The starting design was a 65-residue minibinder posed against the exonuclease domain-containing protein of Rhizoctonia solani, of which the chain used here may be a single domain. It comprised a short N-terminal strand followed by three helices, with the strand and the third helix supplying much of the contact. Both the structures and the changes in binding described below are a computational model's predictions, not measurements.

Target sequence: MHPYSAASTSLIPSKTPLAVPPKYYSPERYRGLSCLAVGAGAGGSVNMLAKVIIVDYWGNAMLDTFVRPTEPVIDYRTAQTKITDEDLDGPQALPFAIVQARVIELISGYIIIGHSLWNDLSVLGIG
Starting binder sequence: MIKAIAKFFKEILKSMSEEDEIPLFWIEKFDDLIQLLSDPHSDIKDLKKLMKFFREFQDYVEENE

In silico complex, binder last:
């Protein structure tokens, strides 16, 4: 089983000379990942995936989608996320299983760059 | 995770500054980028900025080594 490459470890700083990071991997090996979550469960305290964005090295969108809730949304966290019920109940939201499969396909074998990727992978059900 | 990312970048910058000279400008840009990524409202624009910064830094390193 091949583990997914995490962003912080994927840039692999080493004792080798400075030039290692820029030329160690081709540009096509890098992808960016970002997720937003809304609140589910008691008090809206459980993170539930609501939006996923994946870009290539150059910033071109490879995935940019809302995710249909799998549980009732208790707190849209709109002030922070800008997500509304119409976003998640509308035709542009994809089922969670579809999004999960697409994300796995897009990140497997790639070096993923992002913020708090461990949390993103958790709400994606991949980690 | 923010801490891990910040530590990773700082270790890279420290290694480079010990063996190569890195302008303070790039160190400050890394700090600004990490602060931007602390915002949980990141959308595609913020992710594009992250990727752009990453590309520019790699180009800088390559051109100076």
């Amino acid at each position: 089983m091949h583990p997914y490459s995490a962003a912080s470890t994927s840039l692999i700083p080493s004792k080798t000379p400075l030039a290692v990071p820029p030329k160690y991997y081709s540009p096509e090996r890098y992808r960016g990942l970002s997720c937003l979550a809304v609140g589910a469960g008691a008090g809206g305290s459980v993170n539930m995936l609501a939006k996923v964005i994946i870009v290539d090295y150059w910033g071109n969108a490879m995935l940019d989608t809302f995710v249909r809730p799998t549980e009732p949304v208790i707190d849209y966290r709109t002030a922070q996320t800008k997500i509304t019920d119409e976003d998640l109940d509308g035709p542009q939201a994809l089922p969670f299983a579809i999004v999960q499969a697409r994300v796995i396909e897009l990140i497997s074998g790639y070096i993923i760059i992002g913020h708090s990727l461990w949390n993103d992978l958790s709400v994606l059900g991949i980690g | 995770m923010i801490k891990a990312i910040a530590k990773f970048f700082k270790e890279i910058l420290k290694s480079m500054s010990e063996e190569d000279e890195i302008p303070l400008f790039w160190i400050e840009k890394f700090d600004d980028l990490i602060q931007l990524l602390s915002d949980p409202h990141s959308d595609i624009k913020d992710l594009k900025k992250l990727m752009k910064f990453f590309r520019e830094f790699q180009d800088y390193v390559e051109e100076n080594e």

In the starting pose, binder Met1 and Ile2 lay near target His115, Ser116 and Trp118, while Phe8, Phe9 and Ile12 on helix 1 met the target's N-terminal loop between Ser8 and Pro13. Leu37 on helix 2 sat against target His115. On helix 3, Ile44, Leu47, Leu50, Met51 and Phe54 covered a largely nonpolar surface that included target Gly32, Ile53, Val55 and Ile113. Farther along that helix, Arg55 and Gln58 hydrogen-bonded to target Tyr57, Arg55 through the tyrosine's backbone. This design served as the first reference.

Trial 1 tested K3I + A4Q + P40G. In the reference, Lys3 and Ala4 on the strand had no lasting target contact, and Pro40, in the loop before helix 3, only grazed target Leu36. Carrying K3I + A4Q + P40G, the binder was predicted to bind far better than the reference, and it became the new reference. Ile3 now lay against target Ile111 and Ile113 and paired backbone to backbone with Ile112 and Gly114, while the Gln4 side chain hydrogen-bonded to the backbone of Leu117. Exchanging a charged lysine for a nonpolar isoleucine probably suited this isoleucine-rich strand, although the three mutations were not separated.

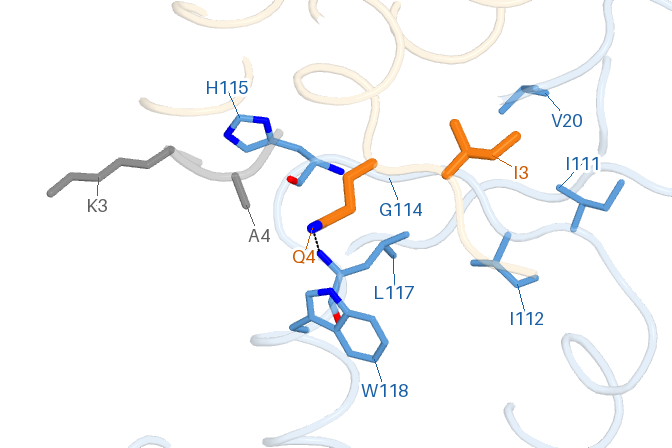
K3I and A4Q, with the old binder laid onto the new pose: old side chains gray, new ones orange, and target residues including Ile111, Gly114 and Leu117 blue. These views use one predicted model apiece and draw its polar contacts as dashes; the text counts only contacts that most of the models share.

Trial 2 tested L37R + K48Y + E65D. Leu37 rested on target His115, Lys48 on helix 3 lay against Gly59, and Glu65 at the C-terminus had only a passing contact with Leu18. Swapped into the reference, the L37R + K48Y + E65D change was predicted to impair binding severely, so the reference stood. Arg37 kept to His115 and formed a salt bridge with target Asp120, and Tyr48 reached Trp58 as well as Gly59. These gains do not explain the drop; the accompanying loss of contact between binder Ile3 and target Ile113 may have contributed.

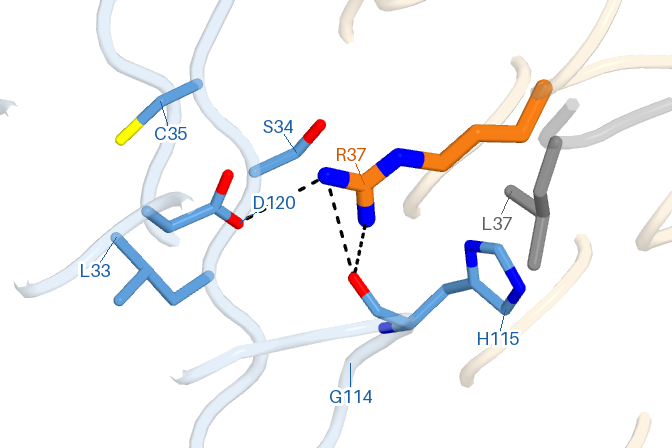
L37R, shown with target His115 and Asp120.

Trial 3 tested M1W + K48S + M51F. Met1 lay against target Ile111 and paired through its backbone with Ile112; Lys48 met Gly59; Met51, in the middle of helix 3, touched Arg31, Gly32, Val55, Tyr57 and Ile113. The M1W + K48S + M51F variant was predicted to leave the binder far less able to bind the target, and the reference was kept. The model gave no trustworthy placement, so new contacts cannot be read. The bulkier aromatic rings at positions 1 and 51 may have fitted poorly, but neither can be singled out.

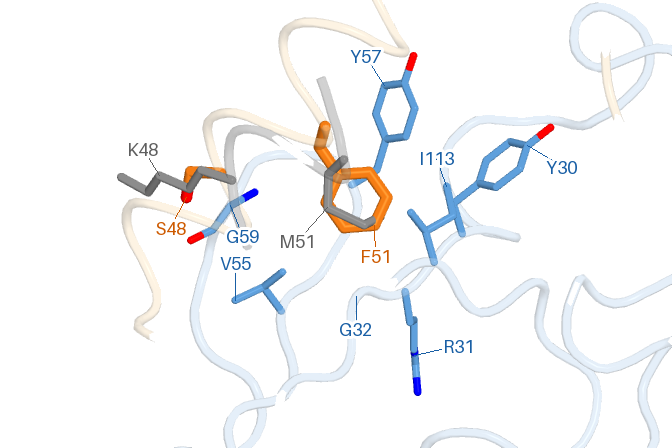
M51F and K48S, shown with target Val55, Tyr57 and Gly59.

Trial 4 tested I3Y + D20W + L37Q. Ile3 held target Ile111 and Ile113 and paired with the backbones of Ile112 and Gly114, Asp20 in a loop touched nothing steadily, and Leu37 sat on His115. The effect of I3Y + D20W + L37Q on binding, judged against the reference, was predicted to be a large reduction, and the mutations were dropped. Again the pose was too uncertain to interpret. Tyrosine is larger and more polar than isoleucine, which may have disturbed the strand, though the other two changes could equally have mattered.

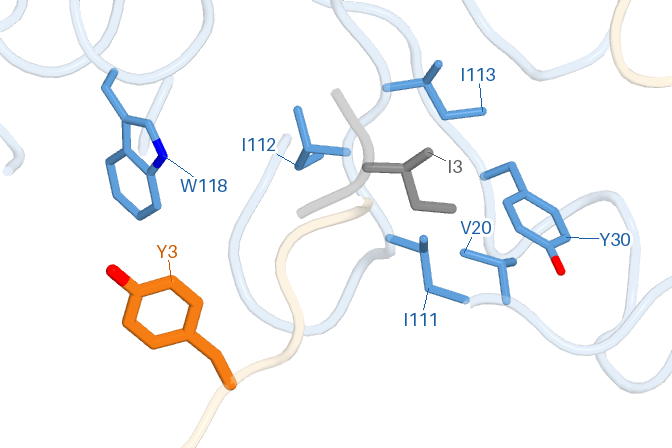
I3Y, with the variant laid onto the earlier design's pose near target Ile111 and Ile113.

Trial 5 tested G40V + L47V + Q58L. Gly40 brushed target Leu36, Gln80 and Thr81; Leu47 on helix 3 covered Gly32, Leu33, Ser34, Ile53 and Val55; Gln58 hydrogen-bonded to Tyr30 and Tyr57. Carrying G40V + L47V + Q58L, the binder was predicted to bind worse than the reference, which therefore remained in place. Val47 reached only Ile53 and Val55, and Leu58 exchanged its hydrogen bonds for contact with Pro22 and Tyr30. Valine's shorter side chain probably left part of the surface under Leu47 uncovered.

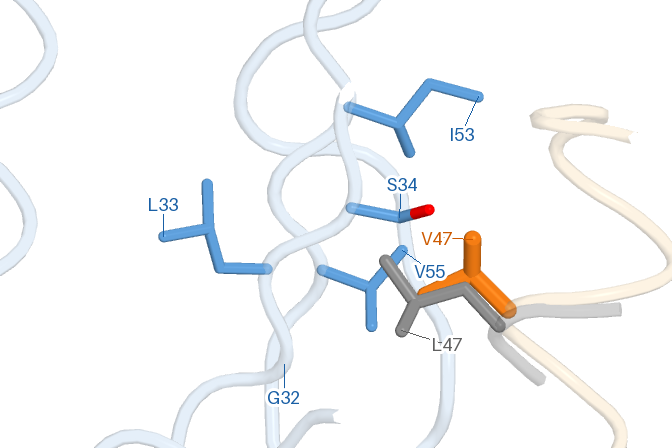
L47V, shown with target Gly32, Leu33, Ser34, Ile53 and Val55.

Trial 6 tested E19Q + L47M + E62W. Glu19 in a loop skimmed target Ser14, Leu47 covered the same five residues as before, and Glu62 near the end of helix 3 had no steady partner. Swapped into the reference, the E19Q + L47M + E62W change was predicted not to alter binding appreciably, and it was not carried forward. Met47 retained all five contacts, as might be expected of a nonpolar side chain of similar size, and Trp62 settled on target Pro22 and Lys23. Elsewhere, small gains around Gly59 accompanied small losses at Ile53 and Gly114.

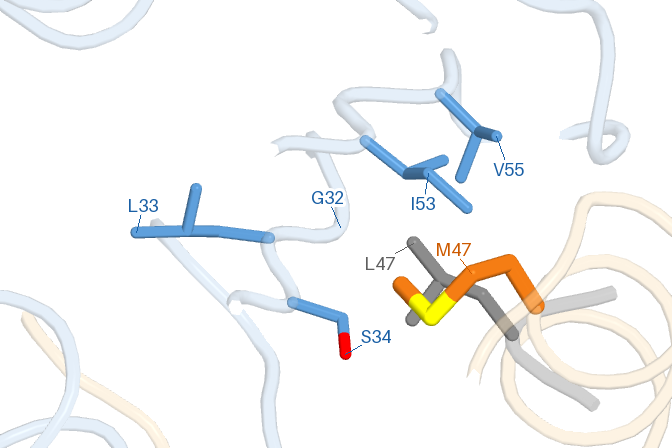
L47M, shown with target Gly32, Leu33, Ser34, Ile53 and Val55.

Trial 7 tested D39S + L50M. Asp39, at the end of helix 2, only skimmed target Gln80, while Leu50 on helix 3 lay against Ile113 and Gly114. The D39S + L50M variant was predicted to leave the binder better able to bind the target, and it became the new reference. Ser39 and Met50 kept the same neighbors as their predecessors, while Lys48 gained a hydrogen bond to the backbone of Gly59. The contacts at the two mutated positions therefore do not explain the improvement.

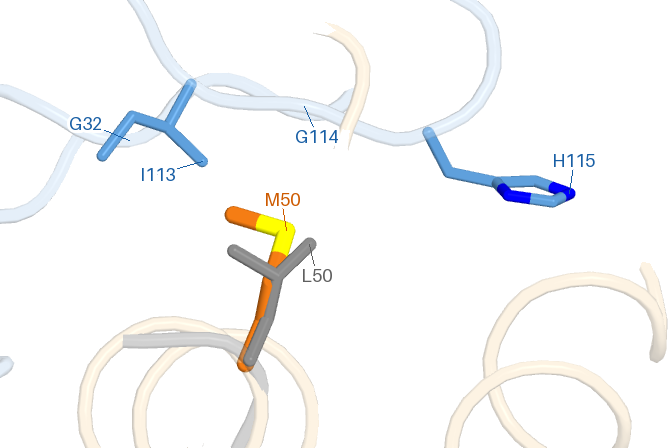
L50M, shown with target Ile113 and Gly114.

Trial 8 tested Q4M + I44L + M51I. Gln4 hydrogen-bonded to the backbone of target Leu117 and lay against that residue; Ile44, early in helix 3, touched Val55 and Ala61; Met51 met Gly32, Val55, Tyr57 and Ile113. The effect of Q4M + I44L + M51I on binding, judged against the reference, was predicted to be an improvement, and all three mutations were carried forward. Met4 now covered both Leu117 and Trp118, Leu44 kept only Ala61, and Ile51 gave up only Gly32, which Leu47 took over. A nonpolar side chain at position 4 probably suited the leucine and tryptophan there, but its share of the gain is unknown.

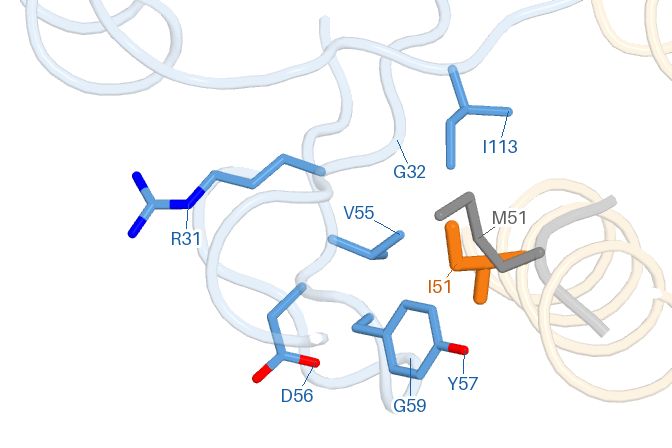
M51I, shown with target Gly32, Val55, Tyr57 and Ile113.

Trial 9 tested I2L + D43L + E62Q. Ile2 on the strand lay against target Leu117, Asp43 just before helix 3 had slight contact with Lys51 and Ile53, and Glu62 had none. Carrying I2L + D43L + E62Q, the binder was predicted to bind far worse than the reference, which was retained. No dependable pose emerged. Removing a negative charge near target Lys51 may have hurt, but the contacts cannot confirm it.

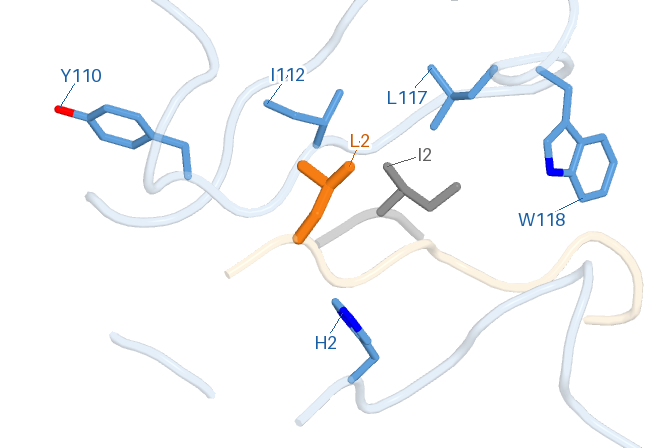
I2L, with the variant laid onto the earlier design's pose near target Leu117 and Trp118.

Trial 10 tested M1E + I2T + E62Y. Met1 touched target Ile111 and paired with the backbone of Ile112, Ile2 lay on Leu117, and Glu62 was free. Swapped into the reference, the M1E + I2T + E62Y change was predicted to impair binding severely, and it was discarded. The strand shifted: Glu1 paired with the backbone of Gly109, Thr2 hydrogen-bonded to that of Ile107, and Ile5 took up contacts with Ile111, Ile112 and Ile113. Tyr62 added Pro21 and Tyr24, but binder Met4 lost Trp118. Polar replacements for two nonpolar strand residues probably favored this less suitable arrangement.

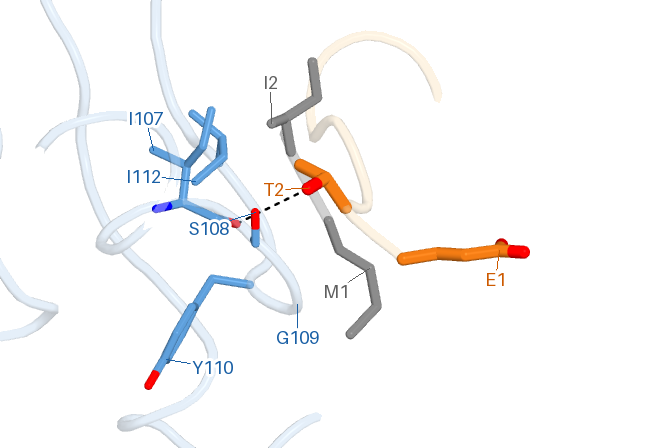
M1E and I2T, with the old binder laid onto the new pose near target Ile107, Gly109 and Ile112.

Trial 11 tested I5Y + S42D + L47N. Ile5 paired through its backbone with target Gly114; Ser42 in the loop brushed Ser34, Leu36, Lys51 and Ile53; Leu47 covered Gly32, Leu33, Ser34, Ile53, Ile54 and Val55. The I5Y + S42D + L47N variant was predicted to leave the binder far less able to bind the target, and the reference did not change. The resulting pose was unreliable. Polar asparagine was probably a poor substitute for leucine on this mostly nonpolar patch, though the other mutations may have contributed.

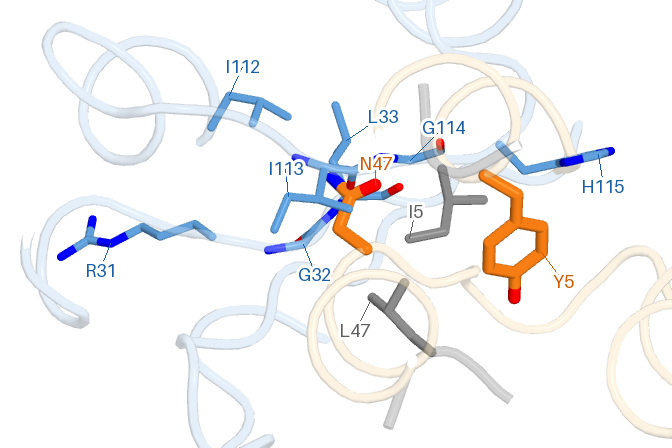
L47N and I5Y, with the variant laid onto the earlier design's pose near target Gly32, Leu33 and Gly114.

Trial 12 tested D43L + I51M. Asp43 had its slight contact with target Lys51 and Ile53, and Ile51 lay against Val55, Tyr57 and Ile113. The effect of D43L + I51M on binding, judged against the reference, was predicted to be a large reduction, and neither mutation was kept. Leu43 gained firm contact with Ser34, Cys35, Leu36, Lys51 and Ile53, and Met51 regained Gly32. Meanwhile the strand slipped, with Ile2 taking over Met1's place beside Ile111 and Ile112 and leaving Leu117. That displacement may have outweighed the added contacts.

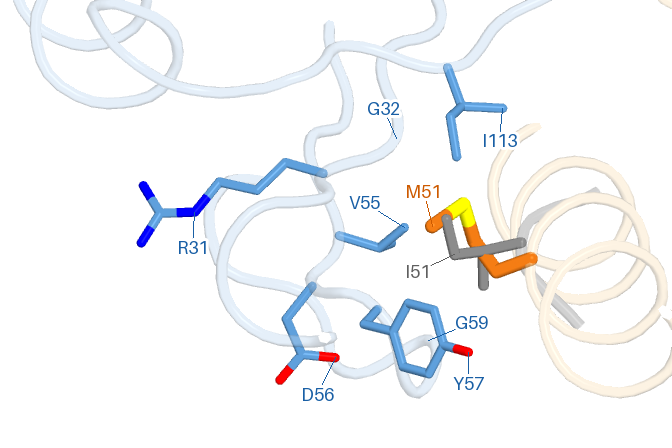
I51M, shown with target Gly32, Val55, Tyr57 and Ile113.

Trial 13 tested I2L + M4Q + D43L. Ile2 lay on target Leu117, Met4 on Leu117 and Trp118, and Asp43 lightly on Lys51 and Ile53. Carrying I2L + M4Q + D43L, the binder was predicted to bind far worse than the reference, which stayed as it was. Leu43 again covered Ser34, Cys35, Leu36 and Ile53, but Leu2 and Gln4 found no steady partner. The loss of these strand contacts probably weakened the interface, whichever mutation caused it.

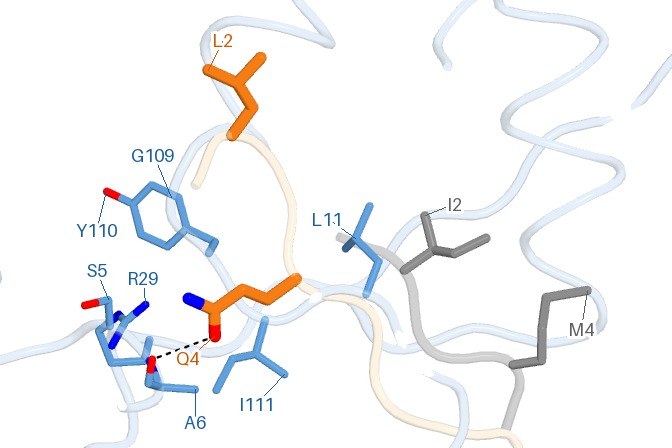
M4Q and I2L, with the old binder laid onto the new pose near target Gly109, Tyr110 and Ile111.

Trial 14 tested I2R + L47F + V61I. Ile2 contacted target Leu117, Leu47 covered its six residues from Gly32 to Val55, and Val61 on helix 3 had no steady contact. Swapped into the reference, the I2R + L47F + V61I change was predicted to impair binding severely, and it was rejected. No interpretable pose resulted. A charged arginine facing leucine and a bulkier ring at position 47 are both plausible causes.

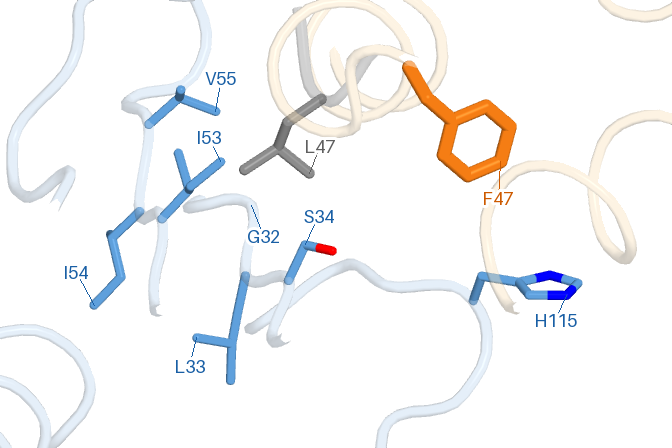
L47F, with the variant laid onto the earlier design's pose near target Gly32, Ile53 and Val55.

Trial 15 tested L37F + S39I + M50Q. Leu37 rested on target His115, Ser39 grazed Gln80, and Met50 lay against Ile113 and Gly114. The L37F + S39I + M50Q variant was predicted to leave the binder far less able to bind the target, and the reference was retained. Phe37 and Ile39 kept their old neighbors, but Gln50 made only glancing contact with Gly114 and His115, and binder Ile34 and Ser38 both lost His115. Polar glutamine was probably less suited than methionine to lying beside Ile113.

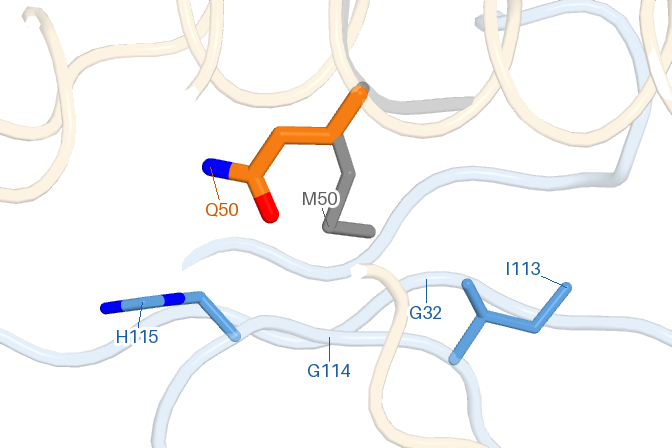
M50Q, shown with target Ile113, Gly114 and His115.

Trial 16 tested E11I + F54W + E62I. Glu11 on helix 1 had light contact with target Thr9, Leu11 and Leu18; Phe54 on helix 3 lay against Tyr30, Tyr57 and Ile113; Glu62 was free. The effect of E11I + F54W + E62I on binding, judged against the reference, was predicted to be a large reduction, so none was adopted. Trp54 kept all three of Phe54's partners, Ile62 met Tyr24, and Ile11 merely skimmed Ala19. Gln58 lost its hydrogen bond to Tyr57, but the contacts alone do not account for so large a drop.

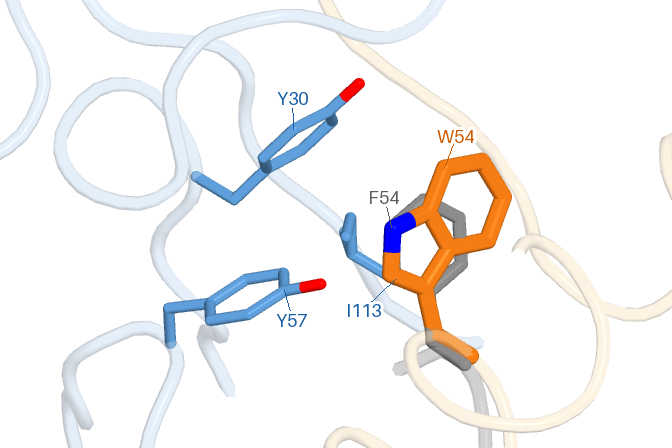
F54W, shown with target Tyr30, Tyr57 and Ile113.

Trial 17 tested F25Y + I34M + L44K. Phe25 on helix 2 had no steady target contact, Ile34 on the same helix touched His115, and Leu44 on helix 3 lay against Ala61. Carrying F25Y + I34M + L44K, the binder was predicted to bind far worse than the reference. The pose could not be trusted. A charged lysine in place of leucine beside Ala61 may have been unfavorable, but the trial does not isolate it.

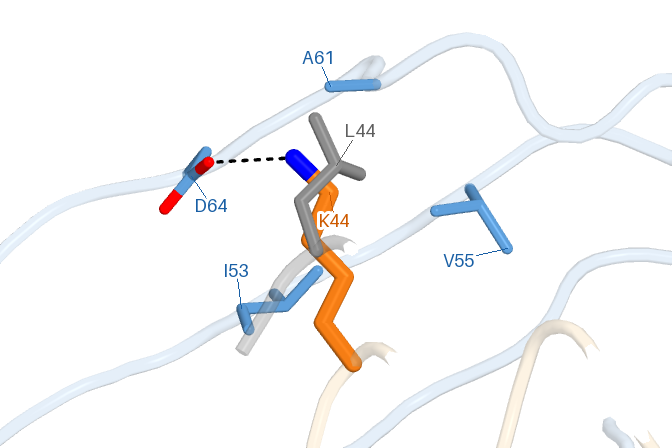
L44K, shown with target Val55, Ala61 and Asp64.

The best design overall was therefore the one from trial 8, predicted to bind far better than the starting design. It carried K3I, A4M, D39S, P40G, I44L, L50M and M51I.

Final binder sequence: MIIMIAKFFKEILKSMSEEDEIPLFWIEKFDDLIQLLSSGHSDLKDLKKMIKFFREFQDYVEENE

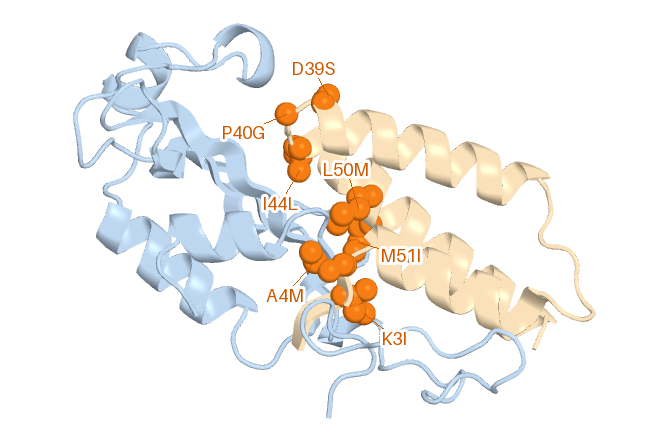
The whole final complex, with the target in pale blue, the binder in pale orange, and the side chains that differ from the start as orange spheres.

Taken together, the predictions favor a nonpolar N-terminal strand paired with the target's 111–114 strand. Ile3 sat at its center, Met1 and Ile2 flanked it, and Met4 covered target Leu117 and Trp118; Gln4 had also served in an earlier reference. Polar or charged residues at positions 1 and 2 appeared only in losing combinations, as did Leu2.

On helix 3, the predictions favor nonpolar side chains of moderate size: leucine at 47, with methionine tolerated; methionine or leucine at 50; and isoleucine or methionine at 51, although the return to Met51 came in a losing pair. Leucine at 44 and phenylalanine at 54 belonged to the best design. Valine, asparagine and phenylalanine at 47, glutamine at 50 and lysine at 44 all came with losses, always alongside other mutations. Arg55 and Gln58 supplied polar contacts to target Tyr57, with Gln58 also reaching Tyr30, and are best left in place.

On helix 2, Ile34, Leu37 and Ser38 gathered around target His115, and every replacement tried at 37 accompanied a large loss. Asp43 is also best kept, since leucine there gained contacts yet appeared in three losing combinations. Position 62 offered little, as new contacts there never accompanied an improvement. Above all, the predictions advise against putting charge or excess bulk into the nonpolar contacts, and against judging a mutation by its added contacts if the strand is displaced.